# Shaping a nanobody interface with EspH

The target, mycobacterial ESX-1 secretion-associated protein EspH: MDNVADLDAVHDYHGHEAVDDDFVFDASDAVDATDEEQTPVIQAINPPGTVAVTAYLGGSVAHVDLDPKVTTLTESQLAEEIRVVAGVAAKRASAVVHVGVVNMFVEQGMDLRDARDFVETNMPFATPDQADEADLALIARHSEPED

The starting binder, a 126-residue nanobody: QVQLVESGGGLVQAGGSLRLSCAASGNISNIILMGWYRQTPGSQRELVATIAVGPRGYAGNTNYVDSVKGRFTISGDNAKNTVYLQMSSLKPEDTAVYYCNLKKLNVDVVVVYDYWGQGTQVTVSS

This is the structural model for those sequences.
Amino acid sequence: MDNVADLDAVHDYHGHEAVDDDFVFDASDAVDATDEEQTPVIQAINPPGTVAVTAYLGGSVAHVDLDPKVTTLTESQLAEEIRVVAGVAAKRASAVVHVGVVNMFVEQGMDLRDARDFVETNMPFATPDQADEADLALIARHSEPED
Amino acid sequence: QVQLVESGGGLVQAGGSLRLSCAASGNISNIILMGWYRQTPGSQRELVATIAVGPRGYAGNTNYVDSVKGRFTISGDNAKNTVYLQMSSLKPEDTAVYYCNLKKLNVDVVVVYDYWGQGTQVTVSS
Repeated sequence: MDNVADLDAVHDYHGHEAVDDDFVFDASDAVDATDEEQTPVIQAINPPGTVAVTAYLGGSVAHVDLDPKVTTLTESQLAEEIRVVAGVAAKRASAVVHVGVVNMFVEQGMDLRDARDFVETNMPFATPDQADEADLALIARHSEPED
Repeated sequence: QVQLVESGGGLVQAGGSLRLSCAASGNISNIILMGWYRQTPGSQRELVATIAVGPRGYAGNTNYVDSVKGRFTISGDNAKNTVYLQMSSLKPEDTAVYYCNLKKLNVDVVVVYDYWGQGTQVTVSS
């Protein structure tokens, strides 16, 4: 029951390969015990994989996961990394909301260009392009041109 | 929650005019669309007109079903949280119960909740 499958291109859905009915998922316990309420979330992960932030679509943080290698950072560095990754998660979540609202206006008869223009002008949601820019900025932060 | 109160319906001769009002009250944050629907007995509710709503109020982005274009106008009054449907050149086939609708966005789950008024009867006689 995945009311968010189409909102999220991340590949948590991998396990259906075997038989589409009964398989298999090894991580079932970890995945589900908590998520039966089916609140959609977006996760952002920094390129080293050491900080992952999961946010609700409204932008609030559901949880933060840290790899033990974060102990190589100072507290201030870790705090900043969490802040940046959380910002990316929130911006991606906001872009999902943006697309959803545009689609609703189109279903109600608004022309697609008019719906996009209305949402961009009048509502506080990030565009998909802005979310893509945030993803790229996070990657660049770890790619190291130091000027 | 949200309450919607319609007014302005009634009996009118073909060719006449009416103005419907829908006042919204309660928790009216995150409204994204308001509109009017109509229904005759035995039929599904039909969209008549919508107006988009932003954080600063009604933005003038409107849509109409083809059968009412040029005859009906939807508008909003931000100060009164009220949407109007000005109906002109009324025809007997416009006879229906008219319902106000308000769509409110819950951003946390990207769900649009519909709120409906109780309806106001419009009757257009020949």

The site was largely helical and hydrophobic. The nanobody's CDR1 and CDR2 loops covered target Met104, Phe105, Phe118 and Met123, while CDR3 lay across target Val97, Val101 and Phe125 and reached the Leu57–Gly58 loop. Numbering is sequential along each chain rather than by an antibody scheme.

All structures and binding changes were computed, and none was confirmed by measurement. Each mutant was built on and compared with the baseline, the best design up to that point.

## CDR3, from tip to base

According to the structural model, D108F at the CDR3 tip decreased binding. The aspartate had only grazed target Thr39, Pro40, Leu57 and Gly58, and the mutant could not be placed reliably. A bulky ring may suit this edge poorly.

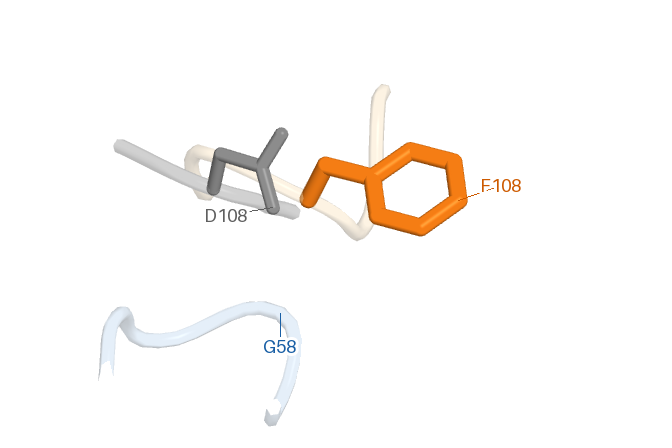
D108F beside target Gly58, with the old side chain gray, the new one orange and target residues blue. Throughout, dashed lines are the polar contacts of just the one model drawn; the description keeps to bonds found in a majority of the models.

V109R, next door, was likely beneficial for binding and became the baseline. The valine had rested on target Pro40, whereas arginine merely brushed that region, with no salt bridge to target Glu37. The benefit may have been indirect, since the binder moved and brought its Val112 onto target Met104.

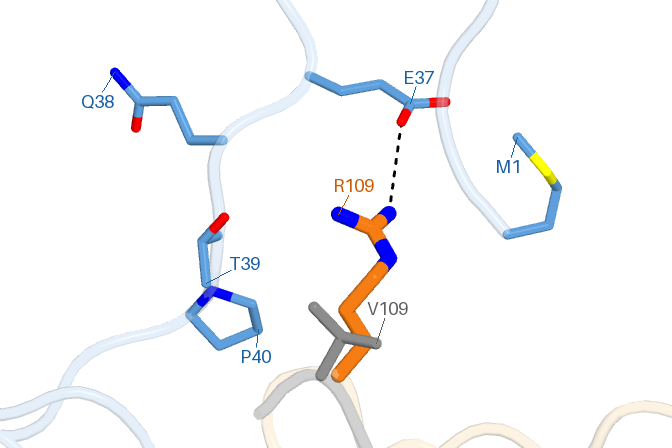
V109R with target Met1, Glu37, Gln38, Thr39 and Pro40.

The CDR3 mutant L105V was predicted to associate far less readily than the baseline. Leucine had bridged target Val101, Met104 and Phe125, and valine gave no dependable complex. One carbon shorter and branched nearer the backbone, it probably could not span that patch.

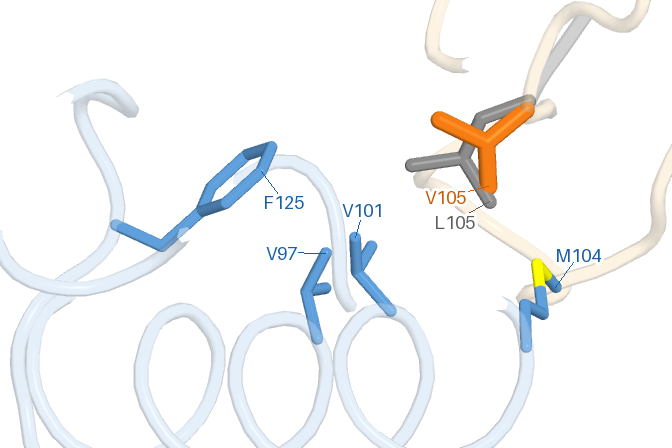
L105V with target Val97, Val101, Met104 and Phe125.

D108P greatly weakened the computed affinity. In this baseline the aspartate hydrogen-bonded to the backbone of target Gly58. Proline, which lacks a polar side chain and restricts the main chain, may have disrupted the tip, though there was no trustworthy pose to inspect.

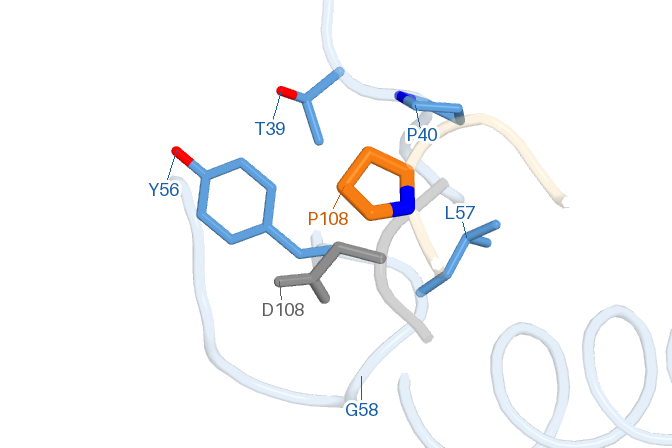
D108P laid onto the earlier pose, near target Thr39, Pro40, Tyr56, Leu57 and Gly58.

For K103V, at the base of CDR3, the predicted outcome was a large loss of affinity. Lysine had lain against target Gln108, and the mutant found no convincing orientation. Valine presumably lacked the reach of lysine's long aliphatic stem.

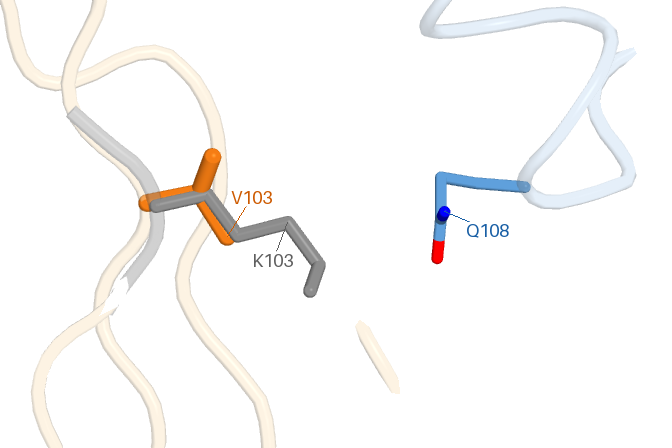
K103V laid onto the earlier pose, beside target Gln108.

## CDR2 and target Phe118

In the model, G54S in CDR2 increased binding, and it was kept. Glycine had scarcely reached the target, while serine settled against target Phe118 and Asn122. Filling a small gap apparently outweighed the loss of binder Pro55's contact with target Met123.

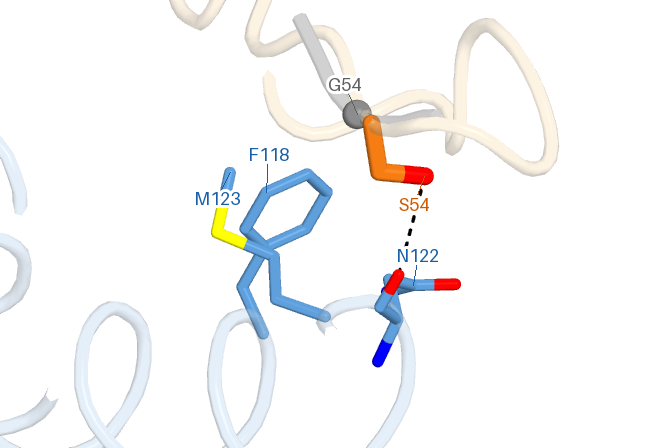
G54S with target Phe118, Asn122 and Met123.

## The CDR3 and CDR1 surfaces

The paired CDR3 replacements V107I and D108N were likely beneficial for binding, and both entered the baseline. Isoleucine retained target Val97 and Phe125 and added Phe25 and Ala27. Asparagine kept the hydrogen bond to target Gly58, added others to the Ala27 and Leu57 backbones, and touched Ala30. Unlike aspartate, its side chain can donate hydrogen bonds, which plausibly suits exposed backbone.

The binder also shifted, bringing its Asn30 to target Phe25 and Asp26, and its Pro55 to target Phe23. Neither replacement can be credited alone.

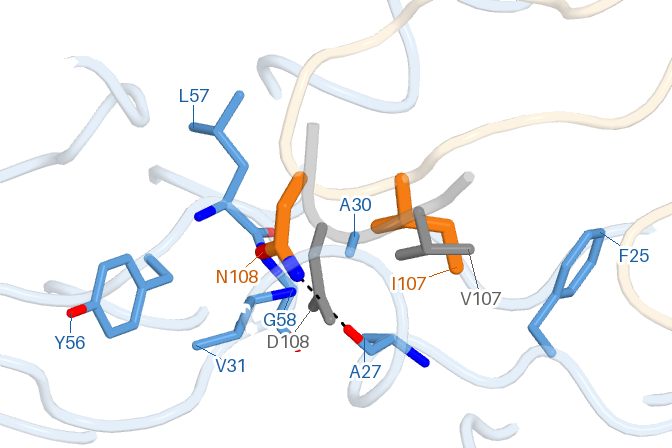
V107I and D108N, with the old binder laid onto the new pose, near target Phe25, Ala27, Ala30, Leu57 and Gly58.

The CDR3 mutant V110F was expected to associate less readily than the baseline. Valine had sat on target Val97, Gly100 and Met104; phenylalanine traded Met104 for Leu57 and Val101. As the pose adjusted, binder Ile32 gained target Met104, but binder Leu105 lost its whole hydrophobic patch. The ring seems to have levered it away.

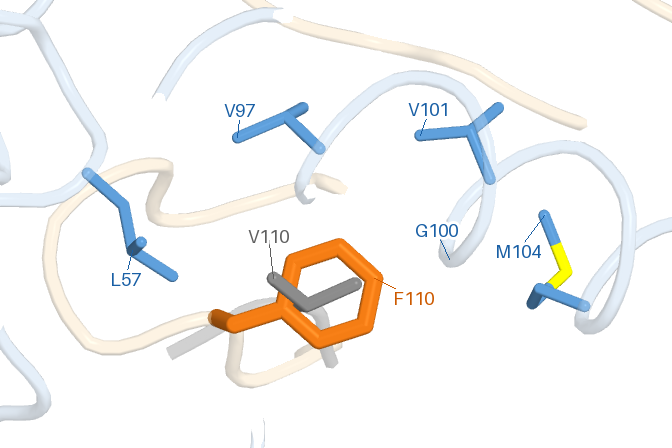
V110F with target Leu57, Val97, Gly100, Val101 and Met104.

N30S in CDR1 weakened the predicted affinity. Serine preserved both the packing against target Phe25 and the hydrogen bond to the Asp26 backbone, so local contacts do not explain the result. Among several changes elsewhere, binder Leu105 left target Met104.

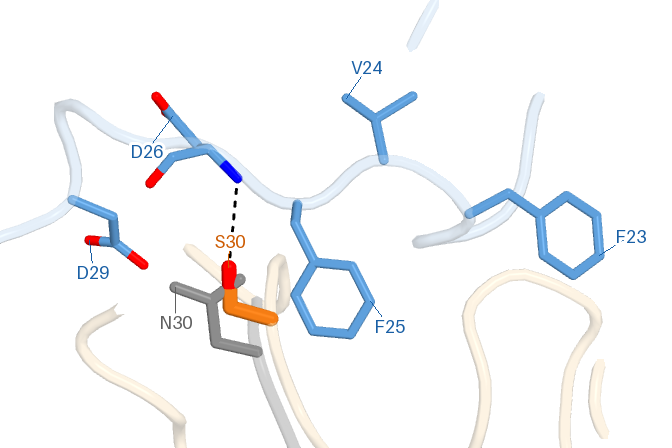
N30S with target Phe23, Val24, Phe25, Asp26 and Asp29.

For I107L in CDR3, the computed outcome was a large loss of affinity. Isoleucine had fitted among target Phe25, Ala27, Val97 and Phe125, yet its isomer could not be positioned with confidence. Branching probably mattered as well as hydrophobicity.

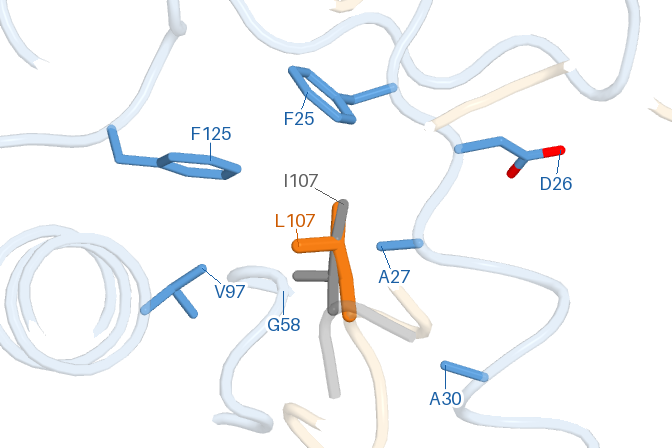
I107L laid onto the earlier pose, among target Phe25, Ala27, Val97 and Phe125.

According to the model, V110I sharply decreased binding. Isoleucine kept target Val97 and Gly100 and exchanged Met104 for Leu57. The binder moved, and its framework Asn63 lost a hydrogen bond to the target Gln108 backbone and a contact with target Gly109. Even one extra carbon seemed too much against this helix.

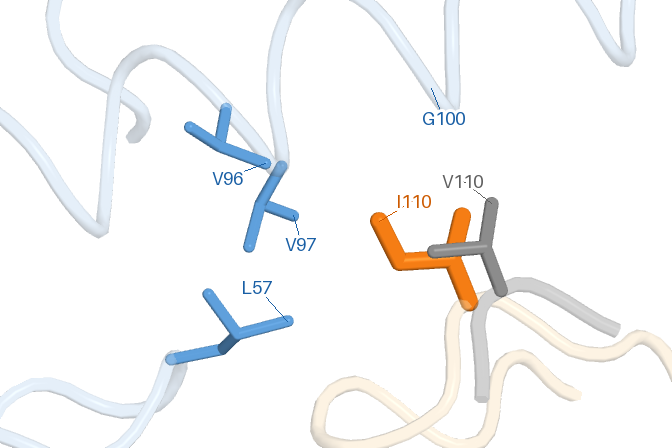
V110I, with the old binder laid onto the new pose, near target Leu57, Val96, Val97 and Gly100.

L105Y with V110W was likely very detrimental to binding. The original aliphatic pair had covered the target helix from Val97 to Met104, along with Phe125, and the aromatic pair yielded no reliable complex. Crowding is plausible, but the two effects cannot be separated.

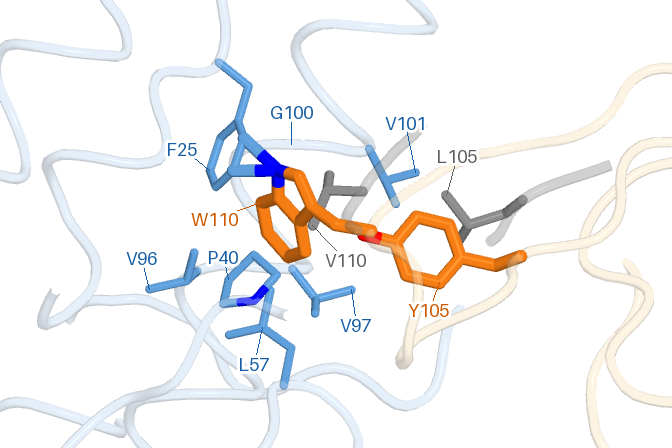
L105Y and V110W with target Phe25, Pro40, Leu57, Val97, Gly100 and Val101.

The mutant combining N30R and N108Y was predicted to associate far less readily. Arginine left target Phe25 for Phe23 and formed salt bridges with Asp26 and Asp29. Tyrosine lay against target Asp29, Ala30, Ala33 and Tyr56 without asparagine's backbone hydrogen bonds, and binder Ile107 slid off target Phe25 and Val97. The new charge pairs apparently could not repay those losses.

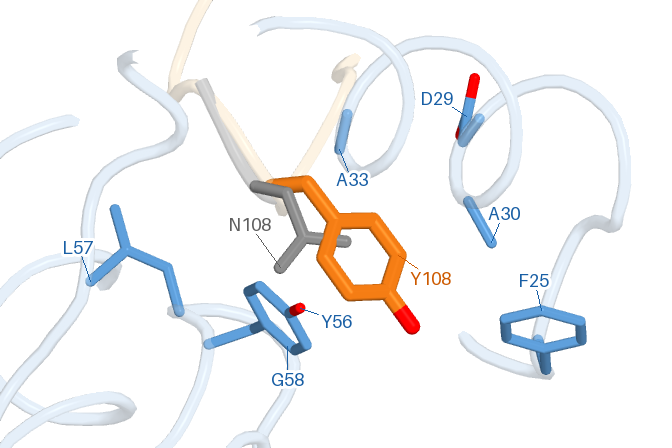
N108Y with target Asp29, Ala30, Ala33, Tyr56 and Gly58.

## Around target Asn122 and Phe105

S54F in CDR2 greatly weakened the modelled affinity. Serine in this baseline touched target Asn122, and phenylalanine added Phe118. However, binder Pro55 lost target Phe23 and binder Asn63 lost target Gly109, suggesting that the ring made room by displacing the nanobody.

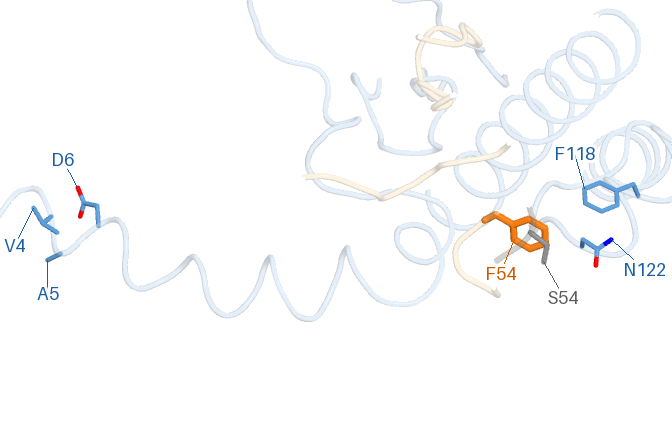
S54F with target Val4, Ala5, Asp6, Phe118 and Asn122.

For R56K, also in CDR2, the prediction was essentially no change in affinity, and the baseline stood. Arginine had skimmed target Phe23, and lysine skimmed Thr121 and Asn122. Neither appeared to contribute much.

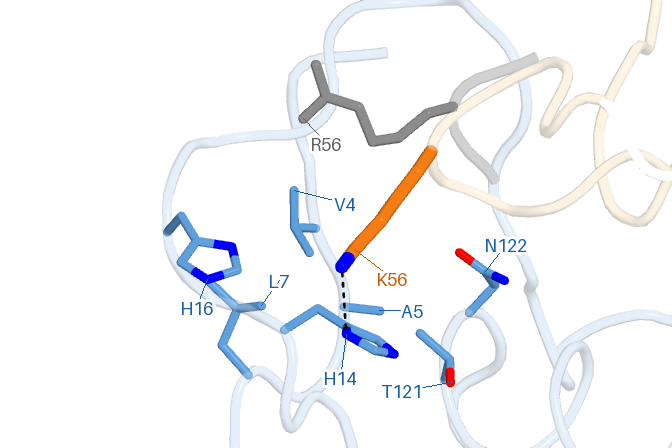
R56K with target residues including His14, His16, Thr121 and Asn122.

By the structural model, L33I in CDR1 increased binding, and it was carried forward. Both isomers contacted target Phe105 and Gln108, so the partners alone offer no explanation. The pose did shift, perhaps seating the loop better.

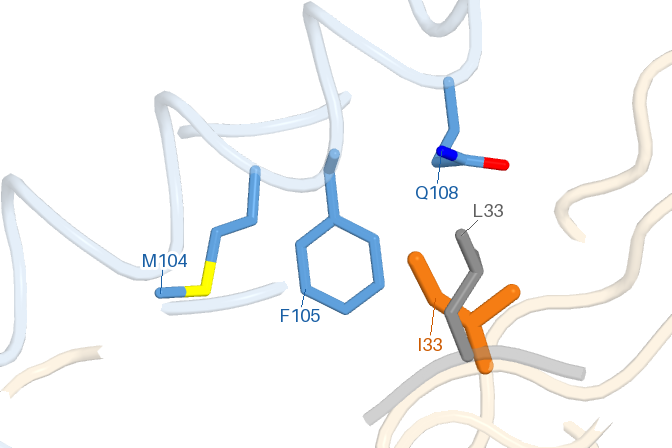
L33I with target Met104, Phe105 and Gln108.

## CDR3 against target Phe125

L105I was likely very detrimental to binding relative to that baseline. Isoleucine kept target Met104 and gained Phe25 but gave up Val101 and Phe125, while binder Pro55 left target Phe23. As with valine, branching near the backbone seemed the wrong shape for this patch.

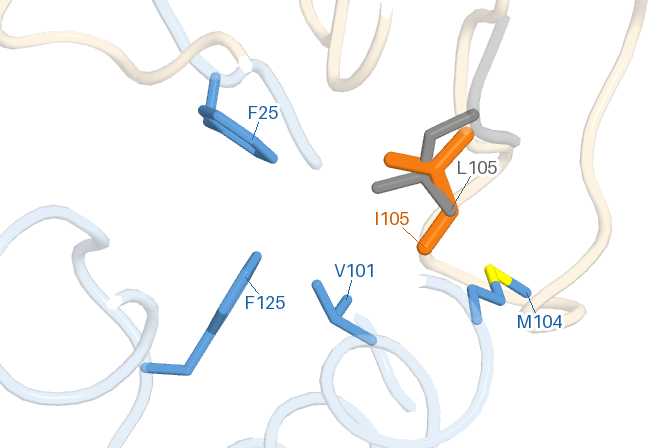
L105I with target Phe25, Val101, Met104 and Phe125.

The I107L mutant, now on the baseline containing Ile33, was predicted to associate far less readily. Leucine held target Phe125 but exchanged Phe25 and Val97 for Asp26 and Ala27. CDR1 gained contacts with target Phe23 and Val24, yet binder Pro55, Asn63 and Leu105 all lost packing. The altered branching appeared to unseat the wider interface.

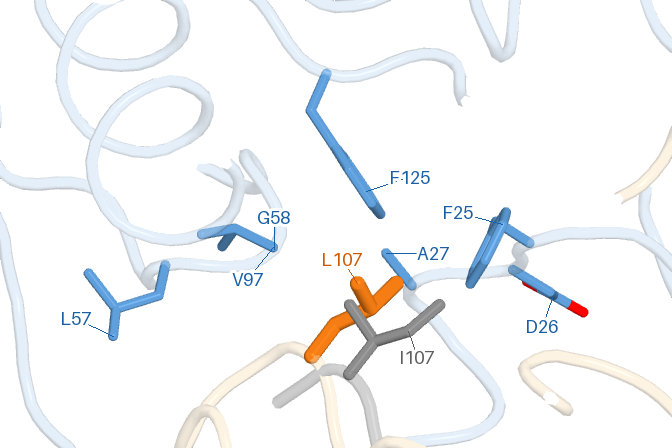
I107L with target Phe25, Asp26, Ala27, Val97 and Phe125.

## The whole interface

The best design combined L33I, G54S, V107I, D108N and V109R. It had a confidently modelled interface and was predicted to bind far better than the starting nanobody.

Its sequence: QVQLVESGGGLVQAGGSLRLSCAASGNISNIIIMGWYRQTPGSQRELVATIAVSPRGYAGNTNYVDSVKGRFTISGDNAKNTVYLQMSSLKPEDTAVYYCNLKKLNINRVVVYDYWGQGTQVTVSS

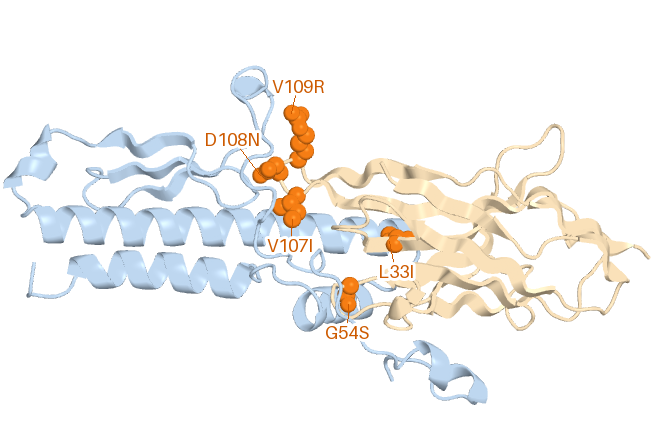
The final complex, with EspH pale blue, the nanobody pale orange and side chains that differ from the start as orange spheres.

The predictions favored a precisely shaped aliphatic core in CDR3: Leu105 on target Val101, Met104 and Phe125; Ile107 among target Phe25, Val97 and Phe125; and a compact Val110 against target Val97 and Gly100. They also favored a small polar residue at binder position 108 to hydrogen-bond with the target backbone, although asparagine was introduced only together with Ile107.

Around that core, the preferred binder residues were isoleucine at 33 against target Phe105, a small serine at 54 beside target Phe118 and Asn122, a long lysine at 103 along target Gln108, and arginine at the peripheral position 109.

The predictions disfavored aromatics at binder positions 54, 108 and 110, proline at 108, shorter side chains at 30 and 103, altered branching at 105 or 107, and even modest enlargement at 110. New local contacts were generally a poor trade when they pulled the rest of the nanobody out of place.